The starting design is a nanobody that rests its CDR1 and CDR3 loops against a largely helical, acidic patch of an antitoxin from the Bacteroidota/Chlorobiota group.

Target sequence: MDTAAITAHIELNPQVRFGKPVVKGTRTTVAEVLEMLANGMSATDIGEDFPVIGAAQVRACLLYAAYKESIVLLAAA

Starting nanobody: QLQLVESGGGLVQAGGSMRLSCAASRNLGYYVVGWHRQAPGKQRELVAKIEREETDYADSVKGRFTISRDNTKNTVYLQMNSLKVEDTAVYYCAAVPIGGSGSYWGQGTQVTVSS

The two are predicted to dock like this:
Amino acid sequence: MDTAAITAHIELNPQVRFGKPVVKGTRTTVAEVLEMLANGMSATDIGEDFPVIGAAQVRACLLYAAYKESIVLLAAA
Amino acid sequence: QLQLVESGGGLVQAGGSMRLSCAASRNLGYYVVGWHRQAPGKQRELVAKIEREETDYADSVKGRFTISRDNTKNTVYLQMNSLKVEDTAVYYCAAVPIGGSGSYWGQGTQVTVSS
Repeated sequence: MDTAAITAHIELNPQVRFGKPVVKGTRTTVAEVLEMLANGMSATDIGEDFPVIGAAQVRACLLYAAYKESIVLLAAA
Repeated sequence: QLQLVESGGGLVQAGGSMRLSCAASRNLGYYVVGWHRQAPGKQRELVAKIEREETDYADSVKGRFTISRDNTKNTVYLQMNSLKVEDTAVYYCAAVPIGGSGSYWGQGTQVTVSS
């Protein structure tokens, strides 16, 4: 998992969006970027509308979600 | 590129109702979506907008027009009630990315209110 890409582009700031993870330099949450993708926007489409959110930032949002999913702890070991 | 197509315009009697549709090529939830109108010889004016769950209206249409969104159909509507001859215009749908740049416009649909 390329966690360096996550920390390079994703920020947690209690003063922004109630501390939800956002793309650095923006108020756009990781969840919002993922919803844009799920609703059919390409990374190119996102970058046309949100110039700070390019391919690297979209990739970081995907990696963030994958990392969060990978750390789910199973209670029944 | 986001594409917007208006429909639902036509001829209607004063006091009547009409619903305009703005069909989009993708989800509009991350855009400020507005209905604008331009009457002959007049400047284009914003009549209604929706941003996330918040709506706003021009004073001239408050209480008569309602903007709404159906995300399952990528469509924004303008319900126009108690129509007046003064509402006669070409109605345009426009979308601006929330926190982004640029704007997207449809080609417009004619609304004609007869007395």

Residues are numbered sequentially along each chain, not by an antibody scheme. In the binder's CDR1, R26 forms salt bridges with target D45 and D49, N27 lies against target N39, Y30 meets target E35 and M36, and Y31 hydrogen-bonds to target D49. In CDR3, P97 sits on target D49 and F50, S101 makes a backbone-to-backbone hydrogen bond with D49, and Y104 also hydrogen-bonds to it.

All structures and outcomes here are computed predictions, untested by experiment. Each step mutates the template, meaning the best design so far, and is compared with it.

What does Y30H do in CDR1? It ranks better and becomes the template. Tyrosine touches target E35 and M36, whereas the smaller histidine keeps only M36. Losing a contact does not explain a gain, though a compact, polar ring may suit these acidic surroundings.

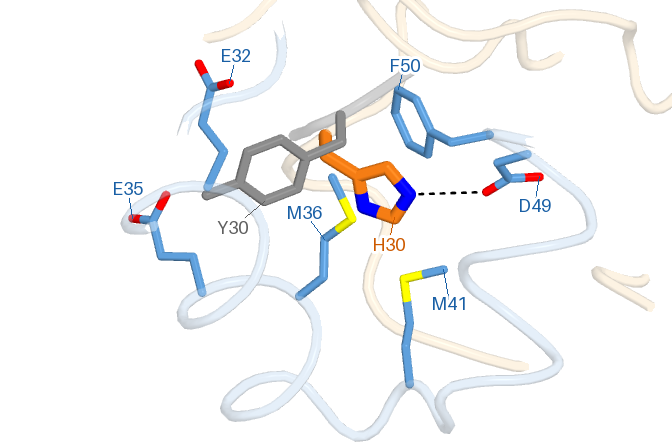
Y30H, with the old side chain in gray, the new one in orange, and target residues including E32, E35 and M36 in blue. Each close-up shows one of several predicted models, with close polar atoms joined by dashes; the text counts only contacts that most of the models share.

How does S101R fare in CDR3? It ranks about the same, so the template keeps serine. Arginine adds contact with target P51 and preserves the bond to target D49, which runs between backbones and needs no particular side chain.

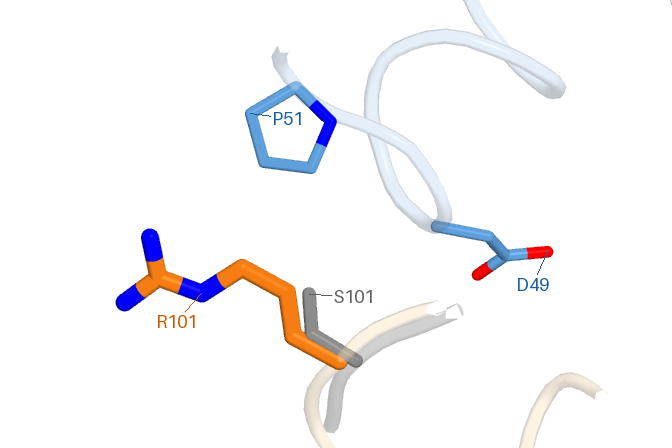
S101R beside target D49 and P51.

What happens when G99M gives a CDR3 glycine a side chain? The mutation is predicted to diminish binding and is dropped. Glycine only grazes target F50, while methionine reaches target R17 and R27. A hydrophobic chain is probably a poor partner for these charged residues.

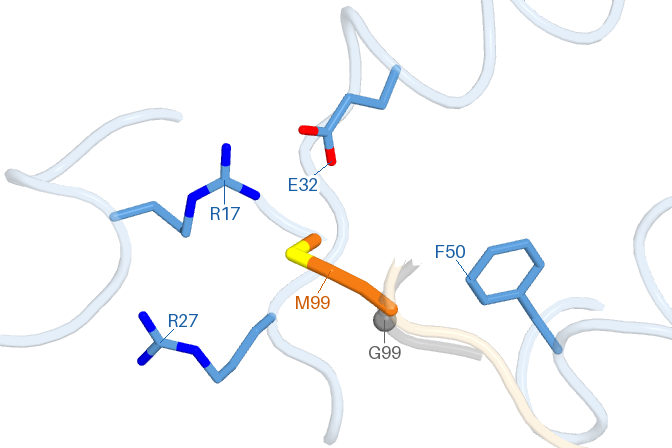
G99M with target R17, R27, E32 and F50.

What comes of Y31N, P97L and I98F together? They rank far worse and are discarded. In the template, Y31 bonds to target D49, P97 rests on target D49 and F50, and I98 brushes F50. The variant cannot be placed reliably on the target, so its contacts are unknown, and no single mutation can be blamed.

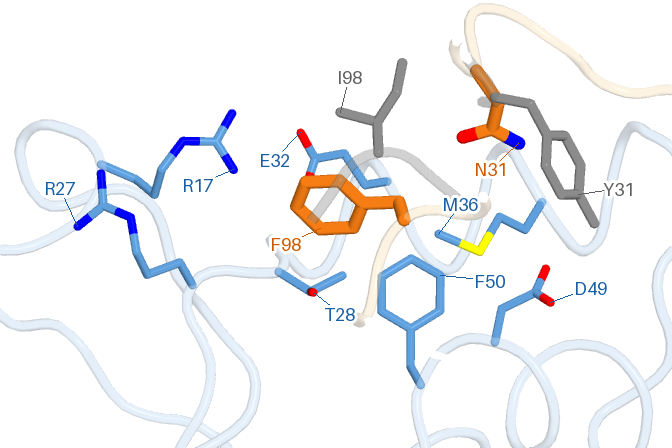
I98F and Y31N laid onto the template's pose, with target residues including M36, D49 and F50.

How does the complex respond to N27L in CDR1? Leucine is predicted to destabilize it severely, and asparagine stays. Both side chains lie against target N39, so the contacts alone do not explain the drop. Possibly the amide of N39 needs a polar neighbor.

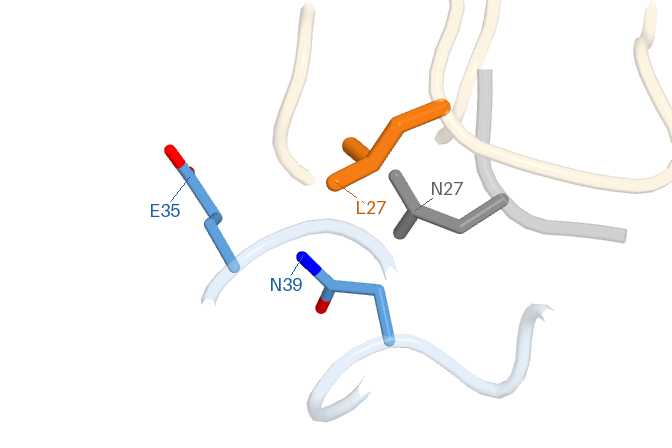
N27L near target E35 and N39.

What about combining V33T, G99D and S101R? The trio is expected to enhance affinity, and all three enter the template. Binder position 33 has no lasting target contact before or after. D99 trades glycine's light touch on target F50 for a salt bridge with target R27, and R101 again reaches target P51. Elsewhere, binder H30 gains contact with target E32, while binder R52 comes near the like-charged target R17. Since S101R alone makes little difference, the new charge pair is a plausible cause, but this step does not isolate it.

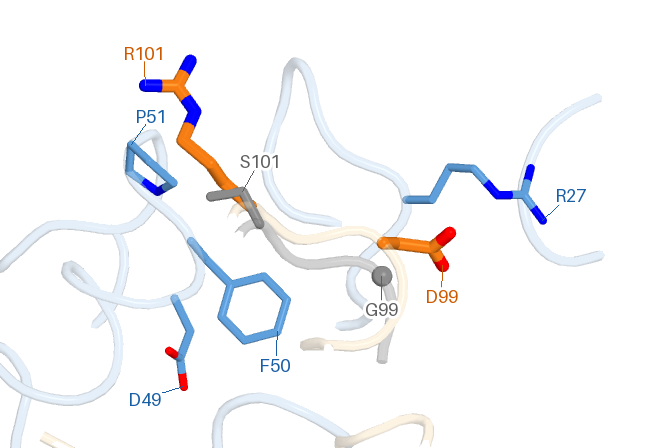
S101R and G99D with target R27, D49, F50 and P51.

Where does G100K leave the design? It ranks far worse, and the template is unchanged. Glycine skims target D49 and F50, but the lysine variant has no dependable placement. The loop may need glycine's small size or backbone freedom here, even with an acidic partner nearby.

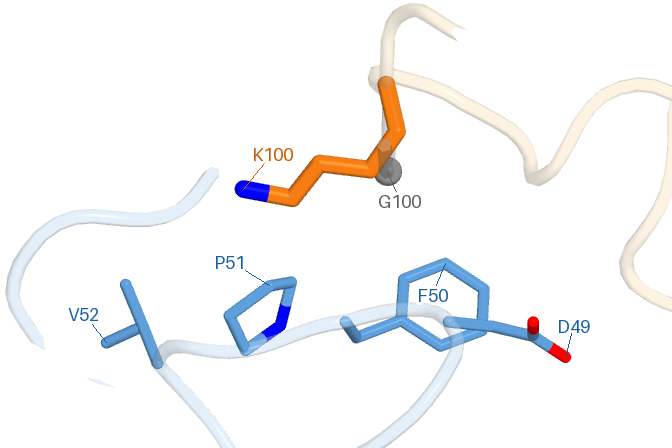
G100K alongside target D49, F50, P51 and V52.

What is the effect of N27D? Predicted binding is essentially unchanged, and N27 remains. Aspartate lies against target N39 just as asparagine does. Set beside the leucine result, this suggests that polarity matters here more than charge.

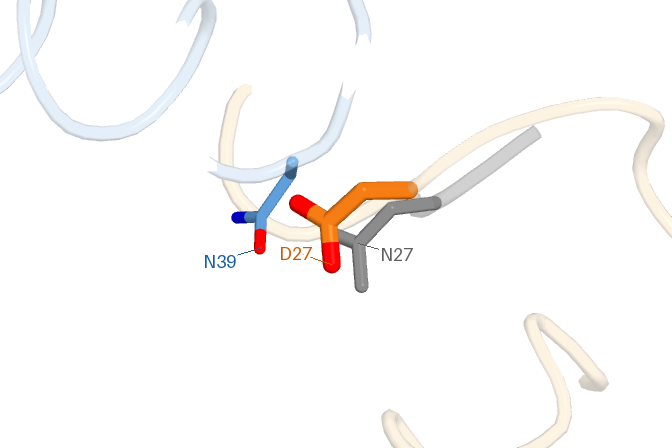
N27D next to target N39.

How does G29T play out in CDR1? It is predicted to boost binding and is carried forward. Glycine has no persistent target contact, while threonine lightly touches target E35 and N39. Binder N27 also gains a hydrogen bond to N39, so threonine may act partly by settling the loop and positioning a neighbor.

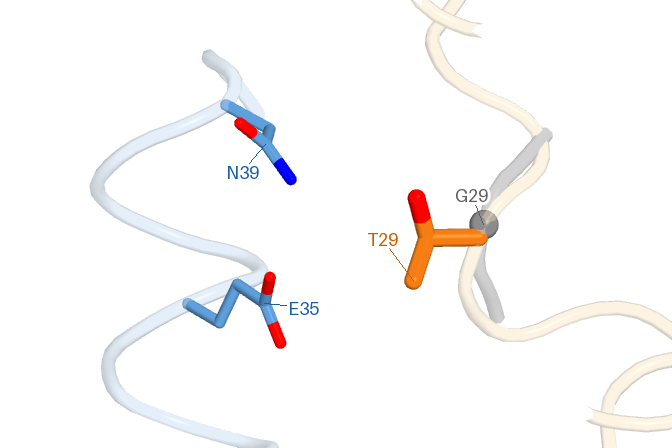
G29T with target E35 and N39.

Does E53D in CDR2 change anything? The ranking holds about level, and the template keeps E53. Neither residue engages the target steadily, and shortening the side chain preserves its charge.

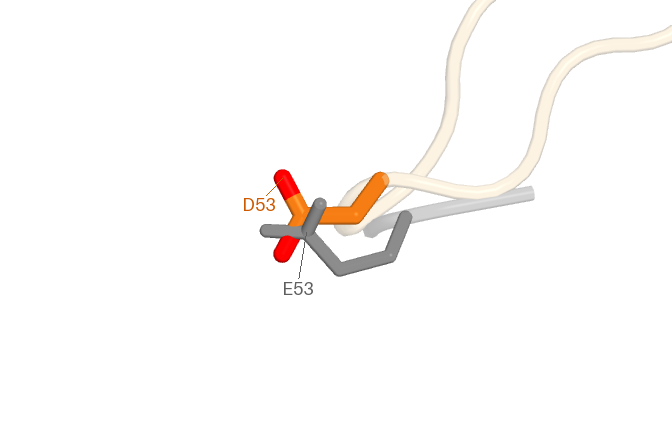
E53D, with no target residue close enough to be drawn.

What follows from Y31N, P97V and G100L? A steep reduction in affinity is expected, so none is kept. All three original residues touch target D49, G100 only faintly, and P97 and G100 also border target F50. The variant gives no trustworthy arrangement to inspect. Shortening the tyrosine or reshaping CDR3 by replacing its proline and glycine could each contribute.

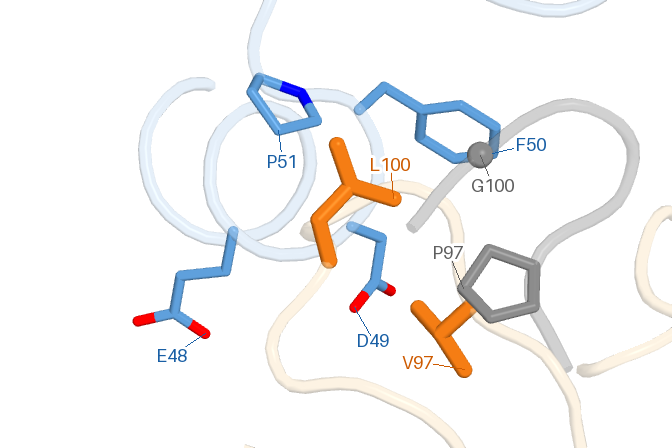
G100L and P97V laid onto the template's pose, with target E48, D49, F50 and P51.

How do H30Y, D99G and R101Y act together? They are predicted to destabilize the complex greatly and are set aside. In the current template, H30 touches target E32, E35 and M36 and hydrogen-bonds to E35. Tyrosine retains all of this, and Y101 likewise retains arginine's contacts. However, G99 gives up target R27, and binder N27 loses its hydrogen bond to target N39. These losses may account for the drop, though the mutations' shares cannot be separated.

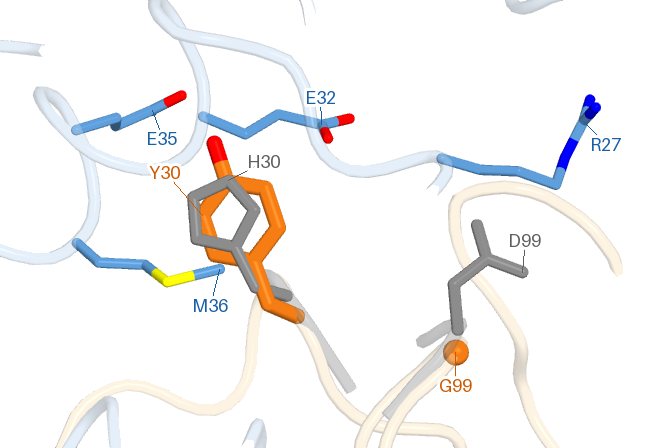
H30Y and D99G with target R27, E32, E35 and M36.

And Y31M, P97N and R101L? This combination ranks far worse, leaving the template in place. M31 loses tyrosine's hydrogen bond and hardly reaches target D49. N97 bonds to the D49 backbone but leaves target F50, while L101 keeps the existing contacts. Binder R52 shifts its salt bridge from target E32 to E35 and moves away from target R17, and binder R26 loses target M41. A looser fit around D49 and F50 is a likely cause, which the new bonds apparently cannot offset.

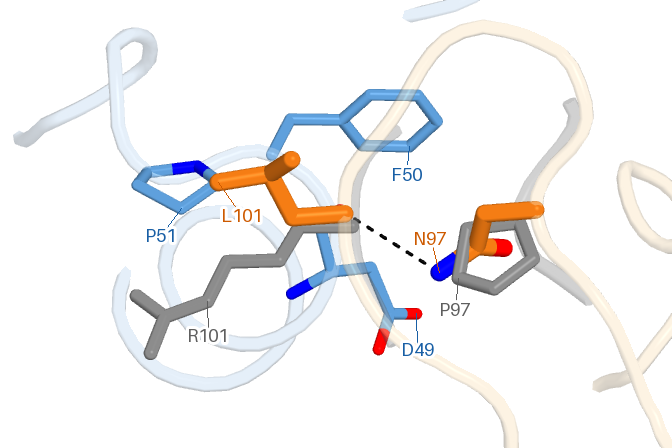
R101L and P97N with target D49, F50 and P51.

What do H30F, V32S and D99G bring? They are expected to reduce affinity and are not adopted. Phenylalanine still covers target E32, E35 and M36, but its ring has no polar group to replace histidine's bond to E35. G99 again loses target R27, and binder position 32 has no stable contact either way. Either lost interaction could matter.

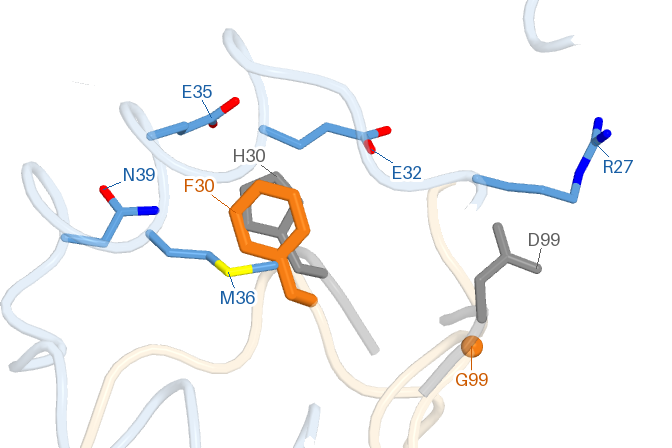
H30F and D99G with target residues including R27, E32, E35 and M36.

What happens with Y31G, D99G and G100A? Binding is predicted to diminish sharply, and the template stands. The mutations strip away side chains that meet target D49 and R27 and add a methyl group at binder position 100. No reliable complex emerges, so their individual effects are unclear.

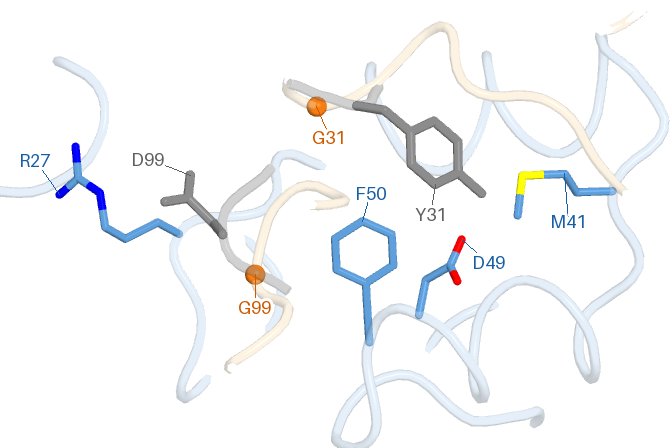
D99G and Y31G with target R27, M41, D49 and F50.

How does D99Y compare with the template? It ranks far worse, so aspartate stays. D99 lies against target R27, whereas the tyrosine variant cannot be positioned with confidence. Added bulk and the loss of a negative charge beside arginine are both plausible reasons.

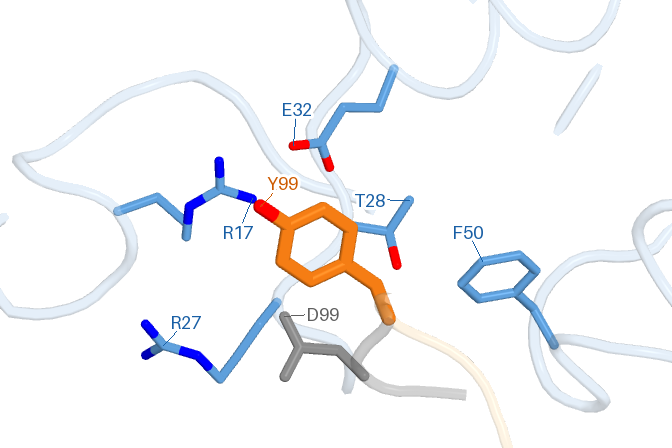
D99Y with target R17, R27, T28, E32 and F50.

Does V96I in CDR3 make a difference? Expected affinity stays about the same, and valine is retained. Neither side chain makes sustained contact with the target, which fits the small effect of this conservative swap.

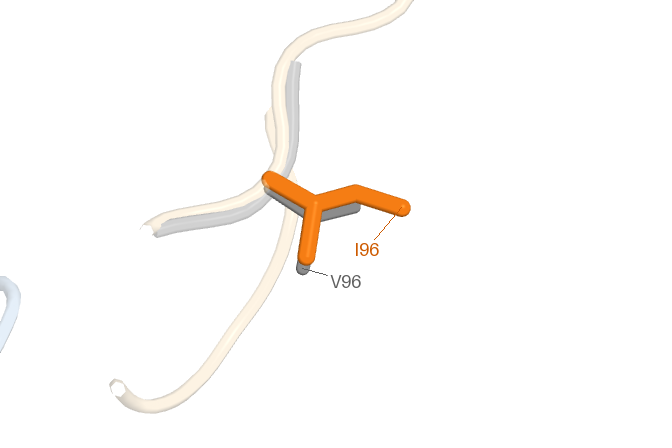
V96I, with no target residue near enough to show.

What does H30Y do on its own? It is predicted to destabilize the complex, and histidine remains. Both rings touch target E32, E35 and M36 and bond to E35, but with tyrosine, binder N27 loses its hydrogen bond to target N39. The larger ring may nudge CDR1 out of position. The drop is smaller than when D99G and R101Y accompany it, suggesting that one or both of those add a cost.

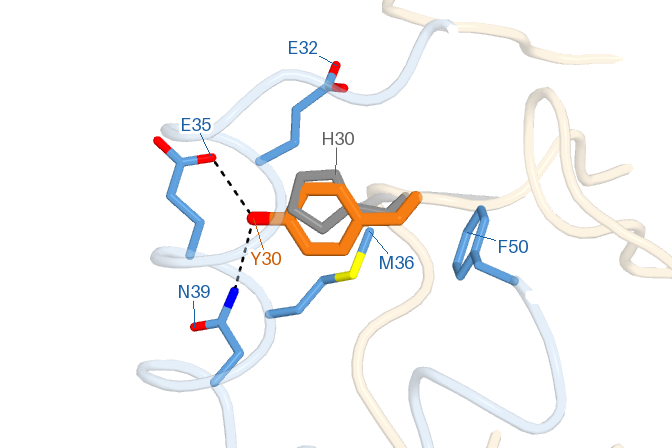
H30Y with target E32, E35, M36, N39 and F50.

What is the result of D99W? It is expected to reduce affinity greatly and is not kept. Tryptophan still contacts target R27, and binder Q1 gains a backbone hydrogen bond to target E48. Yet binder N27 loses its bond to target N39, and binder H30 loses both its contact with target E32 and its bond to target E35. A bulky residue in CDR3 seems to disturb the seating of CDR1.

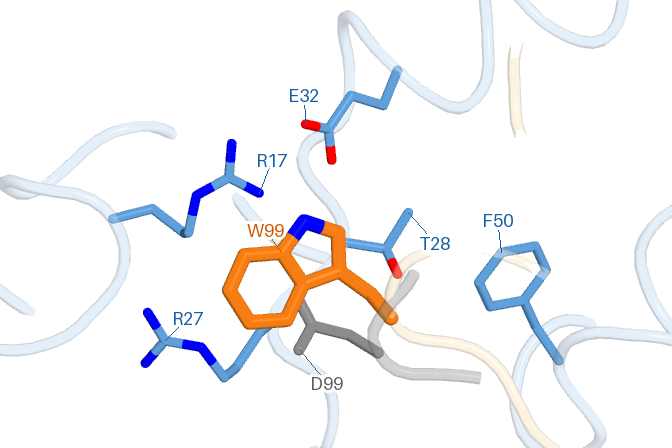
D99W with target R17, R27, T28, E32 and F50.

The best design overall carries G29T, Y30H, V33T, G99D and S101R. It ranks far better than the starting nanobody, and its interface is predicted with moderate confidence.

Final nanobody: QLQLVESGGGLVQAGGSMRLSCAASRNLTHYVTGWHRQAPGKQRELVAKIEREETDYADSVKGRFTISRDNTKNTVYLQMNSLKVEDTAVYYCAAVPIDGRGSYWGQGTQVTVSS

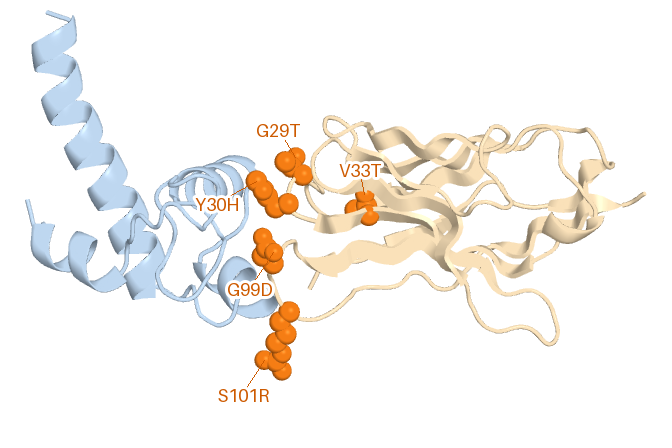
The whole final complex, with the target in pale blue, the binder in pale orange and the side chains that differ from the start as orange spheres.

The predictions favor a binder that surrounds target D49. Binder R26 supplies a positive charge for target D45 and D49, Y31 and Y104 offer hydrogen bonds, and P97 rests on D49 and neighboring F50. Binder position 101 bonds through its backbone and accepts serine or arginine about equally. Every variant that replaces Y31 or P97 ranks far worse, although neither is changed alone.

Along the target helix from E32 to N39, the favored CDR1 side chains are modest in size and polar: asparagine or aspartate at 27, threonine at 29 and histidine at 30. Binder R52 adds a salt bridge to target E32. Facing target R27, the predictions prefer a short, acidic aspartate at binder position 99, followed by glycine at 100.

They disfavor leucine at binder position 27, tyrosine and possibly phenylalanine at 30, large uncharged side chains at 99, and lysine at 100. Conservative swaps away from the contacts change little. Predicted binding appears to depend more on matching size, polarity and charge than on simply touching more of the target.